The target was large ribosomal subunit protein bL21: MYALVEIKGKQYKAEKGALLTVDRLDTPEGQELEFDSVLLTSDGEKVSVGTPYVDGVKVKVSVEGEEKGDKVTIFKFKKRKAYRKRQGHRQKYSSIRVTDIIGA

The starting binder was a nanobody, numbered sequentially along its chain: EVQLVESGGGLVQPGGSLRLSCAASGFTFSINYMSWVRQAPGKGLEWIGRISYEGNPAYNPSLKSLVTISRDNSKNTLYLQMNSLRAEDTATYYCAKLTIIISRGRPSYRPSYWGQGTTVTVSS

Backbone model:
């Protein structure tokens, strides 16, 4: 059993026990969340495809922590003559564990 | 096992004040949103408000002047302070644990567990 779930504009394969690394959710470790933006489900025999979302299906997760990605340098392109201007940026992520797929 | 036990209800005179408590166990209270809901005899459920795990409340606008929701995460306890009580505030008061649902990046809050309620009667 798996579901394709949309979280903050990105798609993830959710199956029970999977650990997903998603853009930061601003939720504390241990918090349970449900996502209802499910694009499709598969139980190995039947595939349900949403238009765009499958009704009545939710992906339940538990937040396991936050992680920071590698620090990157961002260039400002509005004025290319300032090629040496740099800003530090570090994308933050949440690690979430799929605990259940409800309604499938 | 999630358990929510309300207490502090009873008979109170009009104009009086009352503080209700909700003792929580079986889950990590300090990271969960909580809510108060009431049901007057023969009426439907009326939402009173919710409180974030950080202690930031949001209230039903029609009740905001009458109630204060607070929490003590060190005691796993949710509180409802009610002032200037009137007969229309007679109800069973329920504590609820909320589940957060994310729909297209937008959170909503749904009660997932309820207490048994504590009864408040406002009468002379």
């Amino acid at each position: 059993m798996y579901a394709l779930v949309e979280i903050k504009g990105k798609q993830y394969k959710a199956e029970k026990g999977a650990l997903l690394t998603v853009d930061r959710l601003d939720t504390p470790e241990g918090q349970e969340l449900e996502f209802d933006s499910v694009l499709l489900t598969s139980d190995g025999e039947k595939v349900s495809v949403g238009t765009p979302y499958v009704d009545g299906v939710k992906v339940k997760v538990s937040v396991e922590g936050e992680e920071k990605g590698d620090k990157v340098t961002i260039f400002k392109f509005k004025k290319r003559k300032a090629y040496r201007k740099r800003q530090g940026h570090r994308q933050k992520y949440s690690s979430i564990r799929v605990t259940d797929i409800i309604g499938a | 096992e999630v358990q929510l036990v309300e207490s502090g209800g009873g008979l109170v005179q009009p104009g009086g004040s009352l503080r209700l408590s909700c003792a929580a166990s079986g889950f990590t209270f300090s990271i969960n949103y909580m809510s108060w809901v009431r049901q007057a005899p023969g009426k439907g459920l009326e939402w009173i408000g919710r409180i974030s795990y950080e202690g930031n409340p949001a209230y039903n606008p029609s009740l905001k002047s009458l109630v204060t929701i607070s929490r003590d995460n060190s005691k796993n306890t949710l509180y409802l302070q009610m002032n200037s009580l009137r007969a229309e505030d007679t109800a069973t008061y329920y504590c609820a644990k909320l589940t957060i649902i994310i729909s297209r990046g937008r959170p909503s809050y749904r009660p997932s567990y309820w207490g048994q309620g504590t009864t408040v009667t406002v009468s002379s």

All structures and outcomes described here were computed, and none was tested by experiment.

## Variant 1: Y53I/T99N

The binder's Y53, in CDR2, rested against target P28, and its T99, in CDR3, against target E34. Y53I/T99N was predicted to make the nanobody bind worse, so the starting design remained the incumbent. I53 still met P28 and N99 hydrogen-bonded to E34, leaving no evident explanation for the decline.

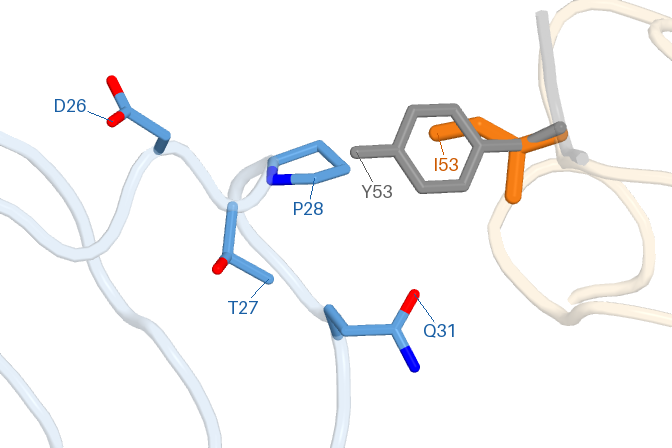
Y53I beside target P28 and Q31, with the old side chain gray, the new one orange and target residues blue. In every panel, a dashed line is a polar contact in that particular model; only those that persist from model to model count as bonds in the text.

## Variant 2: I102K

In CDR3, I102 packed against target F35 and formed backbone hydrogen bonds with E34 and D36. Once I102K was introduced, the nanobody became a far weaker predicted binder. It could not be placed reliably on the target, perhaps because a charged side chain suited the nonpolar surface of F35 poorly.

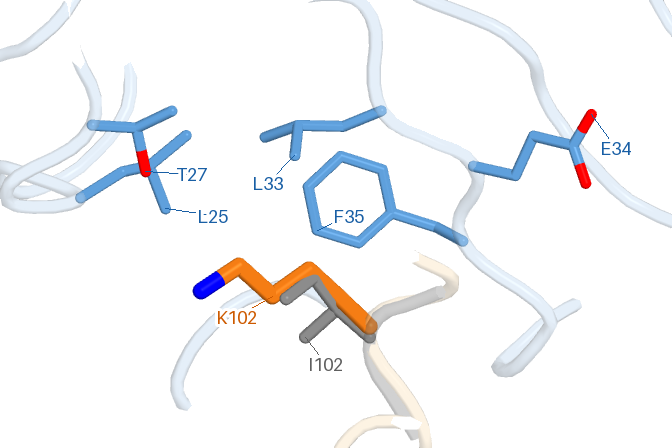
I102K beside target L33, E34 and F35.

## Variant 3: Y33V/S103G

Y33, in CDR1, had no steady target contact, while S103, in CDR3, hydrogen-bonded to target D36. The Y33V/S103G variant's affinity was estimated to be higher than the incumbent's, and both mutations were carried forward.

V33 likewise lacked a steady partner, and G103 only grazed the target. However, binder R104 moved its backbone hydrogen bond from target S37 to D36, binder I101 reached target K58, and binder I31 gained a backbone bond to target Q31. Glycine's flexibility may have let CDR3 settle differently, although this variant did not separate the mutations.

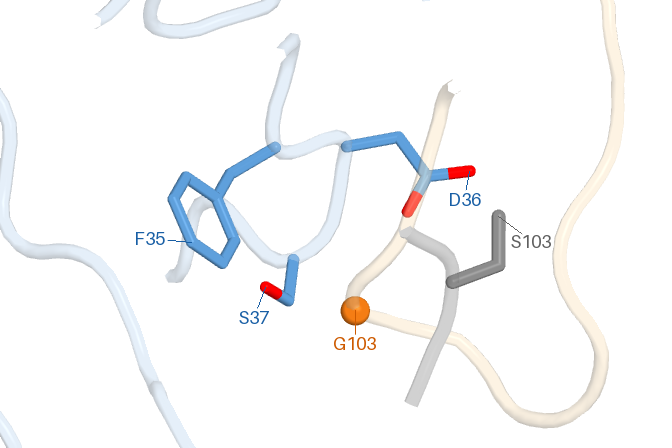
S103G beside target F35, D36 and S37.

## Variant 4: I31N

In CDR1, I31 lay against target P28, G30 and Q31, with a backbone hydrogen bond to Q31. As a result of I31N, a large amount of predicted affinity was gained, and the variant became the incumbent.

N31 kept the P28 contact and hydrogen-bonded to the backbone of target E29. Binder N32 now bonded to the G30 backbone and touched Q31, while binder V33 made a backbone bond to Q31. A small amide probably suited this loop's exposed backbone better than a branched hydrocarbon did, allowing its neighbours to engage.

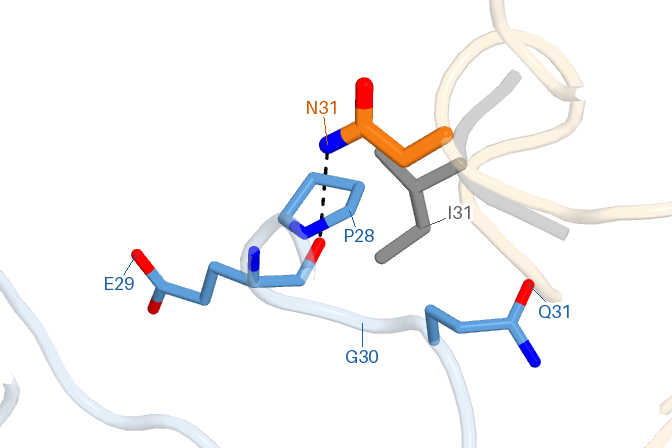
I31N beside target P28, E29, G30 and Q31.

## Variant 5: I100N/I102R

In CDR3, I100 touched target Q31 and L33, I102 touched L33 and F35, and their backbones paired with target E32, E34 and D36. I100N/I102R made the modelled binding far worse.

R102 added hydrogen bonds to target L25 and T27, but N100 lost Q31 and E32, and CDR1 gave up several contacts. Polar groups were probably costly against L33 and F35, though neither mutation could be blamed alone.

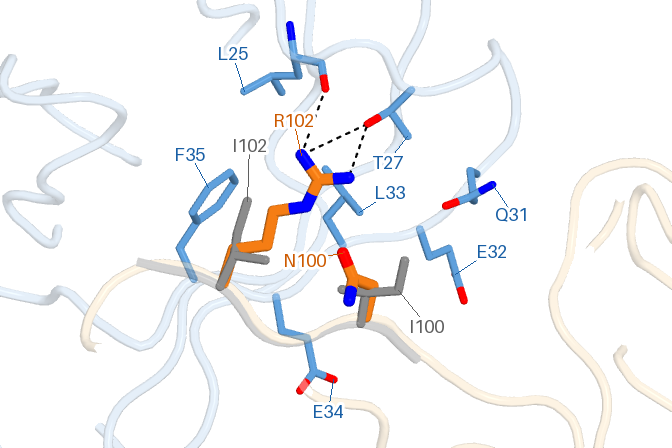
I100N/I102R beside target L25, T27, Q31, L33 and F35.

## Variant 6: L98Y/I101N

In CDR3, L98 made a backbone hydrogen bond to target Q31, and I101 lay against target D36 and K58. With L98Y/I101N in place, the nanobody was expected to be a much weaker binder. No dependable arrangement of the complex emerged, so contacts could not show whether added bulk at 98 or polarity at 101 was responsible.

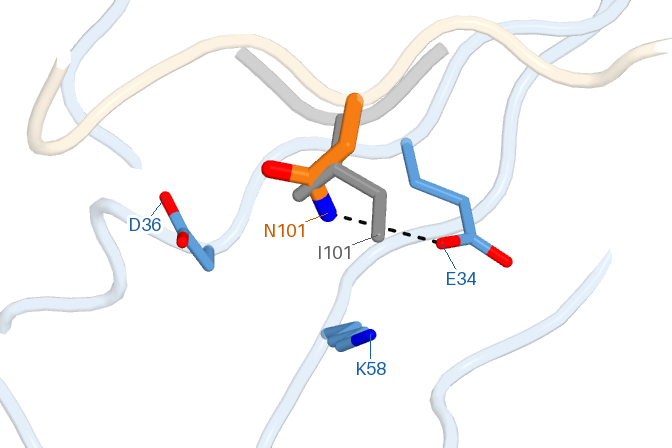
I101N beside target E34, D36 and K58.

## Variant 7: R104G

R104, in CDR3, formed a salt bridge with target D55, hydrogen-bonded to the backbone of D36 and V54, and leaned on target D36 and Y53. The R104G variant's affinity was estimated to be lower than the incumbent's. G104 merely brushed target D36, S37 and Y53. Losing arginine's reach and charge apparently outweighed a new hydrogen bond between binder T99 and target E32.

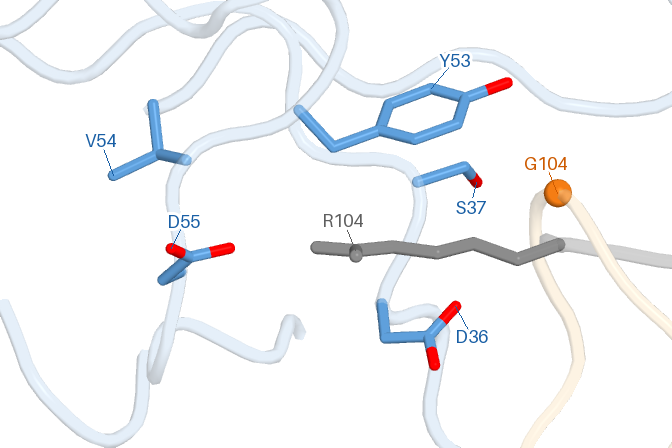
R104G beside target D36, Y53, V54 and D55.

## Variant 8: N32Y

In CDR1, N32 bonded to the backbone of target G30 and touched Q31. N32Y cost a great deal of predicted affinity. Y32 kept both interactions and also reached target E32, so the contacts did not account for the loss. The larger ring may have been difficult to accommodate beside the loop.

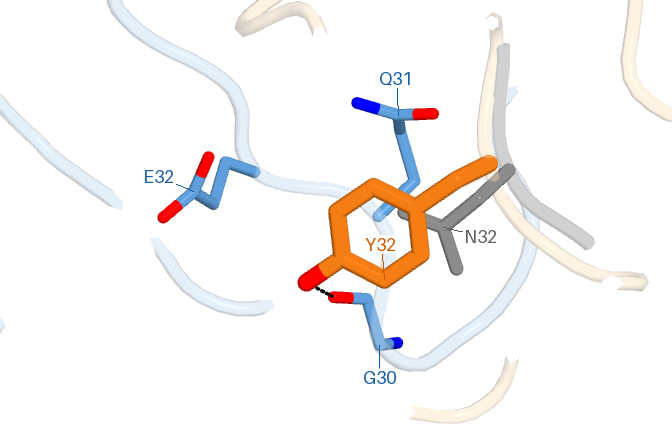
N32Y beside target G30, Q31 and E32.

## Variant 9: I102F/R110K

Binder I102 sat against target L33 and F35, while R110, later in CDR3, formed a salt bridge with target E34. I102F/R110K was computed to worsen binding. Both new residues retained those contacts, but K110 also lay near the positive charge of target K58. That repulsion or a poorer fit of the phenyl ring could have been responsible.

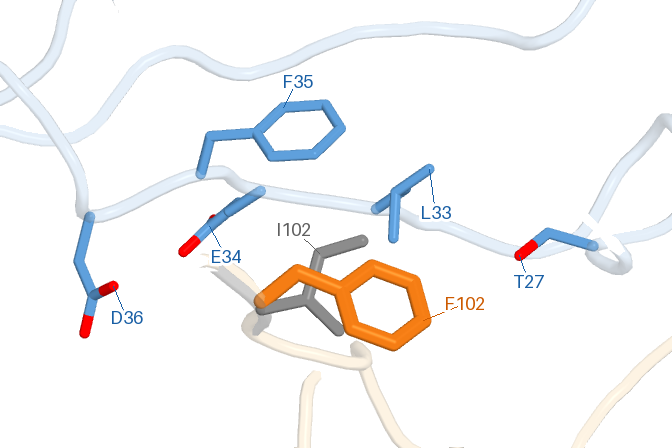
I102F beside target T27, L33 and F35.

## Variant 10: R110E/S112T

In CDR3, R110 paired with target E34, and S112 hydrogen-bonded to target E32. Once R110E/S112T was introduced, predicted binding became neither appreciably tighter nor weaker, and the incumbent was retained.

E110 lay near the like charge of E34 but formed a salt bridge with target K58, while T112 kept the bond to E32 and added packing there. With opposite target charges close together, position 110 may simply have exchanged partners.

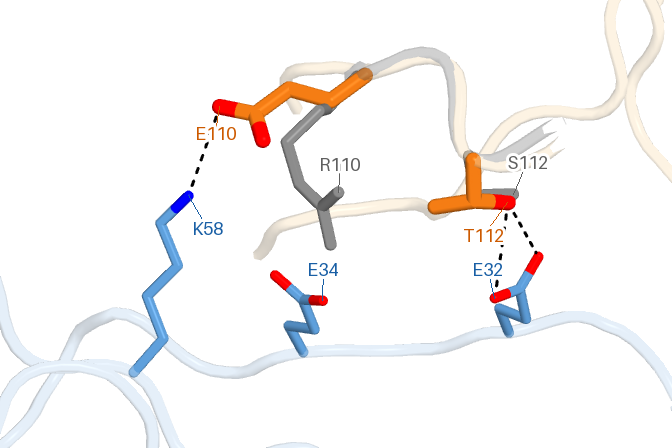
R110E/S112T beside target E32, E34 and K58.

## Variant 11: R104W

The incumbent's R104 spanned target D36, Y53, V54 and D55. The R104W variant's estimated affinity fell below the incumbent's. W104 hydrogen-bonded to target D36 and lay against D36, S37 and Y53, but lost V54 and the D55 salt bridge. Aromatic packing seemed an incomplete substitute for arginine's charged, hydrogen-bonding tip.

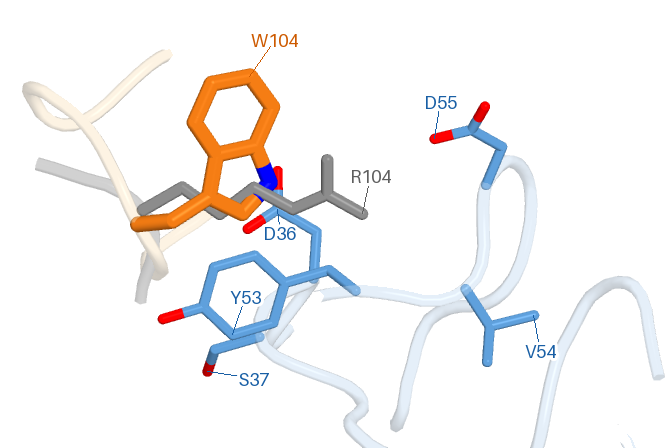
R104W beside target D36, S37, Y53 and D55.

## Variant 12: G103S

Binder G103 made only glancing contact with target D36, S37 and Y53. As a result of G103S, which restored the starting residue, predicted affinity was lost.

S103 regained its bond to D36, but the backbone bond of binder R104 returned from D36 to S37, and binder I101 left target D36 and K58. This single reversal supported a benefit from glycine itself, probably through the positioning of its neighbours.

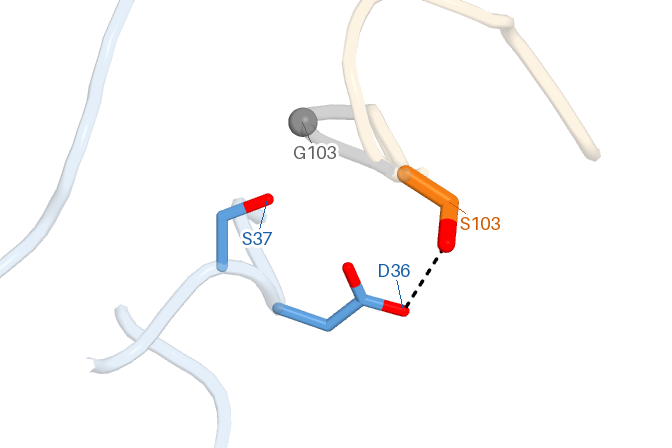
G103S beside target D36 and S37.

## Variant 13: V33S/I102F

Binder V33 made a backbone hydrogen bond to target Q31, and binder I102 covered target L33 and F35. V33S/I102F was predicted to make binding far worse.

Those contacts survived and F102 also reached target T27, but binder N32 lost its bond to target G30, and binder I101 lost target K58. Both variants containing F102 had declined, suggesting an awkward fit, although I102F was never tested alone.

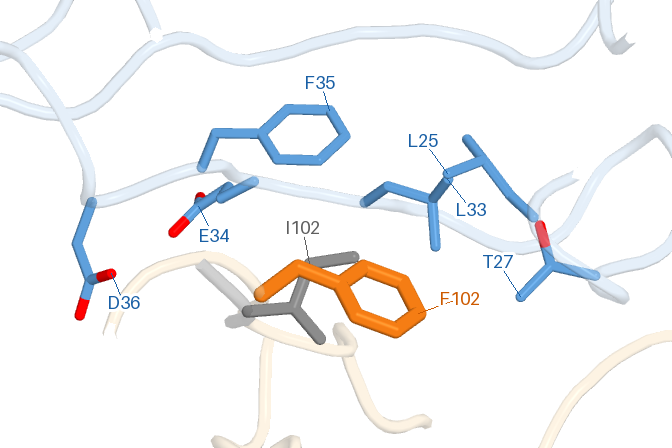
I102F beside target L25, T27, L33 and F35.

## Variant 14: R104Y/R110L

The binder's R104 and R110 formed salt bridges with target D55 and E34, respectively. With R104Y/R110L, the nanobody became a much weaker binder in the prediction. Y104 rested on target D36, S37 and Y53 without arginine's hydrogen bonds, and L110 found no lasting partner. Removing both positive charges was probably costly on this acidic surface.

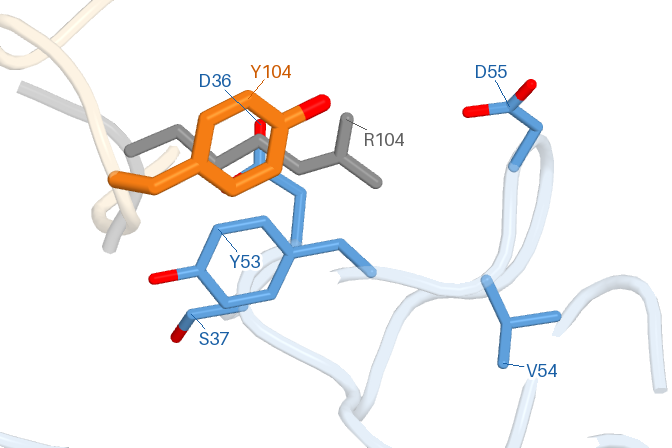
R104Y beside target D36, S37, Y53 and D55.

## Variant 15: N31I/S112D

Binder N31 touched target P28 and bonded to the E29 backbone, while binder S112 bonded to target E32. The N31I/S112D variant's affinity was estimated to be far below the incumbent's.

I31 resumed its earlier contacts, binder N32 and V33 lost their hold on target G30 and Q31, and D112 placed a negative charge beside E32. The loosened CDR1 and the repulsion could both have contributed.

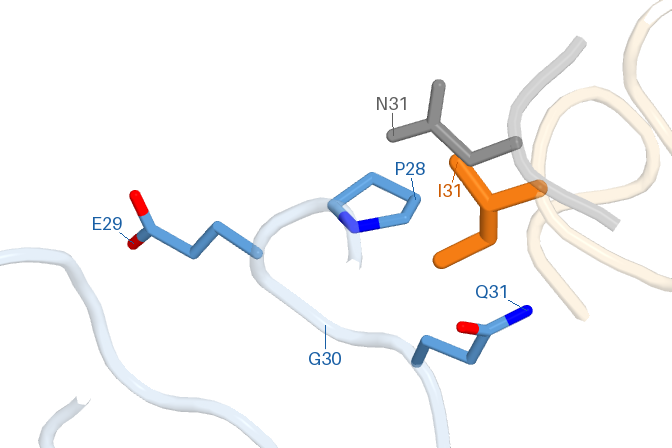
N31I beside target P28, E29, G30 and Q31.

## Variant 16: N31F/L98W

Binder N31 engaged target P28 and E29, and binder L98 made a backbone bond to Q31 in the same target loop. N31F/L98W brought a large loss of computed affinity. The binding geometry was left uncertain, so crowding of the loop by the aromatic side chains remained only a possible explanation.

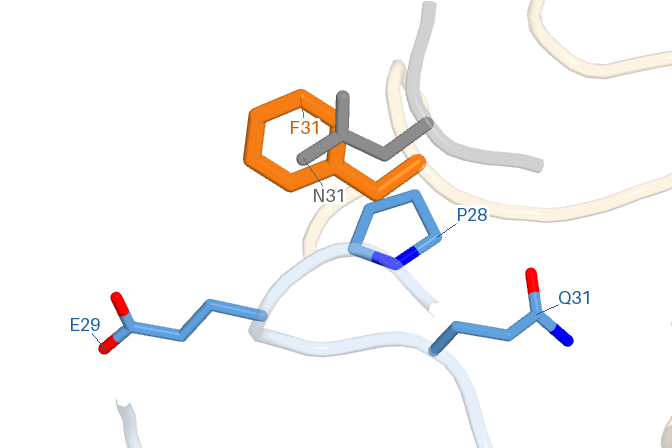
N31F beside target P28, E29 and Q31.

## What the predictions favored

The best design was variant 4, which carried I31N/Y33V/S103G and was predicted to bind far better than the starting nanobody: EVQLVESGGGLVQPGGSLRLSCAASGFTFSNNVMSWVRQAPGKGLEWIGRISYEGNPAYNPSLKSLVTISRDNSKNTLYLQMNSLRAEDTATYYCAKLTIIIGRGRPSYRPSYWGQGTTVTVSS

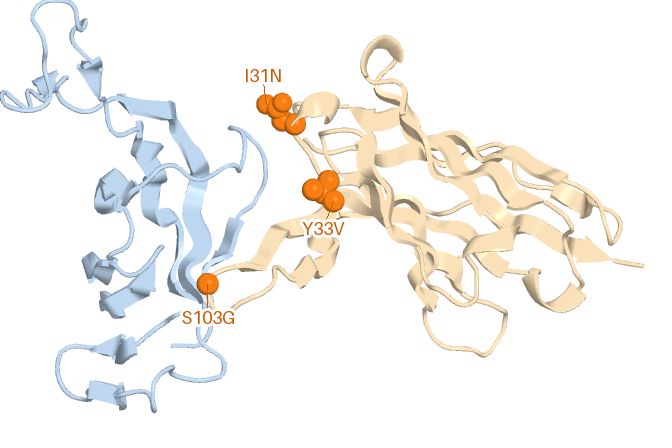
The final complex, with the target pale blue, the binder pale orange and the side chains changed by I31N/Y33V/S103G as orange spheres.

In this confidently modelled interface, binder I100 and I102 paired with the target backbone at E32, E34 and D36 while covering L33 and F35. The predictions favored keeping branched, nonpolar side chains there. Just beyond them, they preferred glycine to serine at binder position 103, and arginine at 104, where it reached target V54 and D55.

At the target's P28–Q31 loop, small amides at binder positions 31 and 32 were favored as hydrogen-bonding partners for the backbone. Binder K97 and S112 complemented target E32, and binder R110 met E34, although glutamate at 110 was tolerated alongside S112T.

The predictions argued against charge at binder position 102, tyrosine at 32, and glycine or aromatic residues at 104. With less certainty, because the mutations came in pairs, they also disfavored aromatic bulk at 31, 98 and 102, asparagine at 100 and 101, and an acid at 112.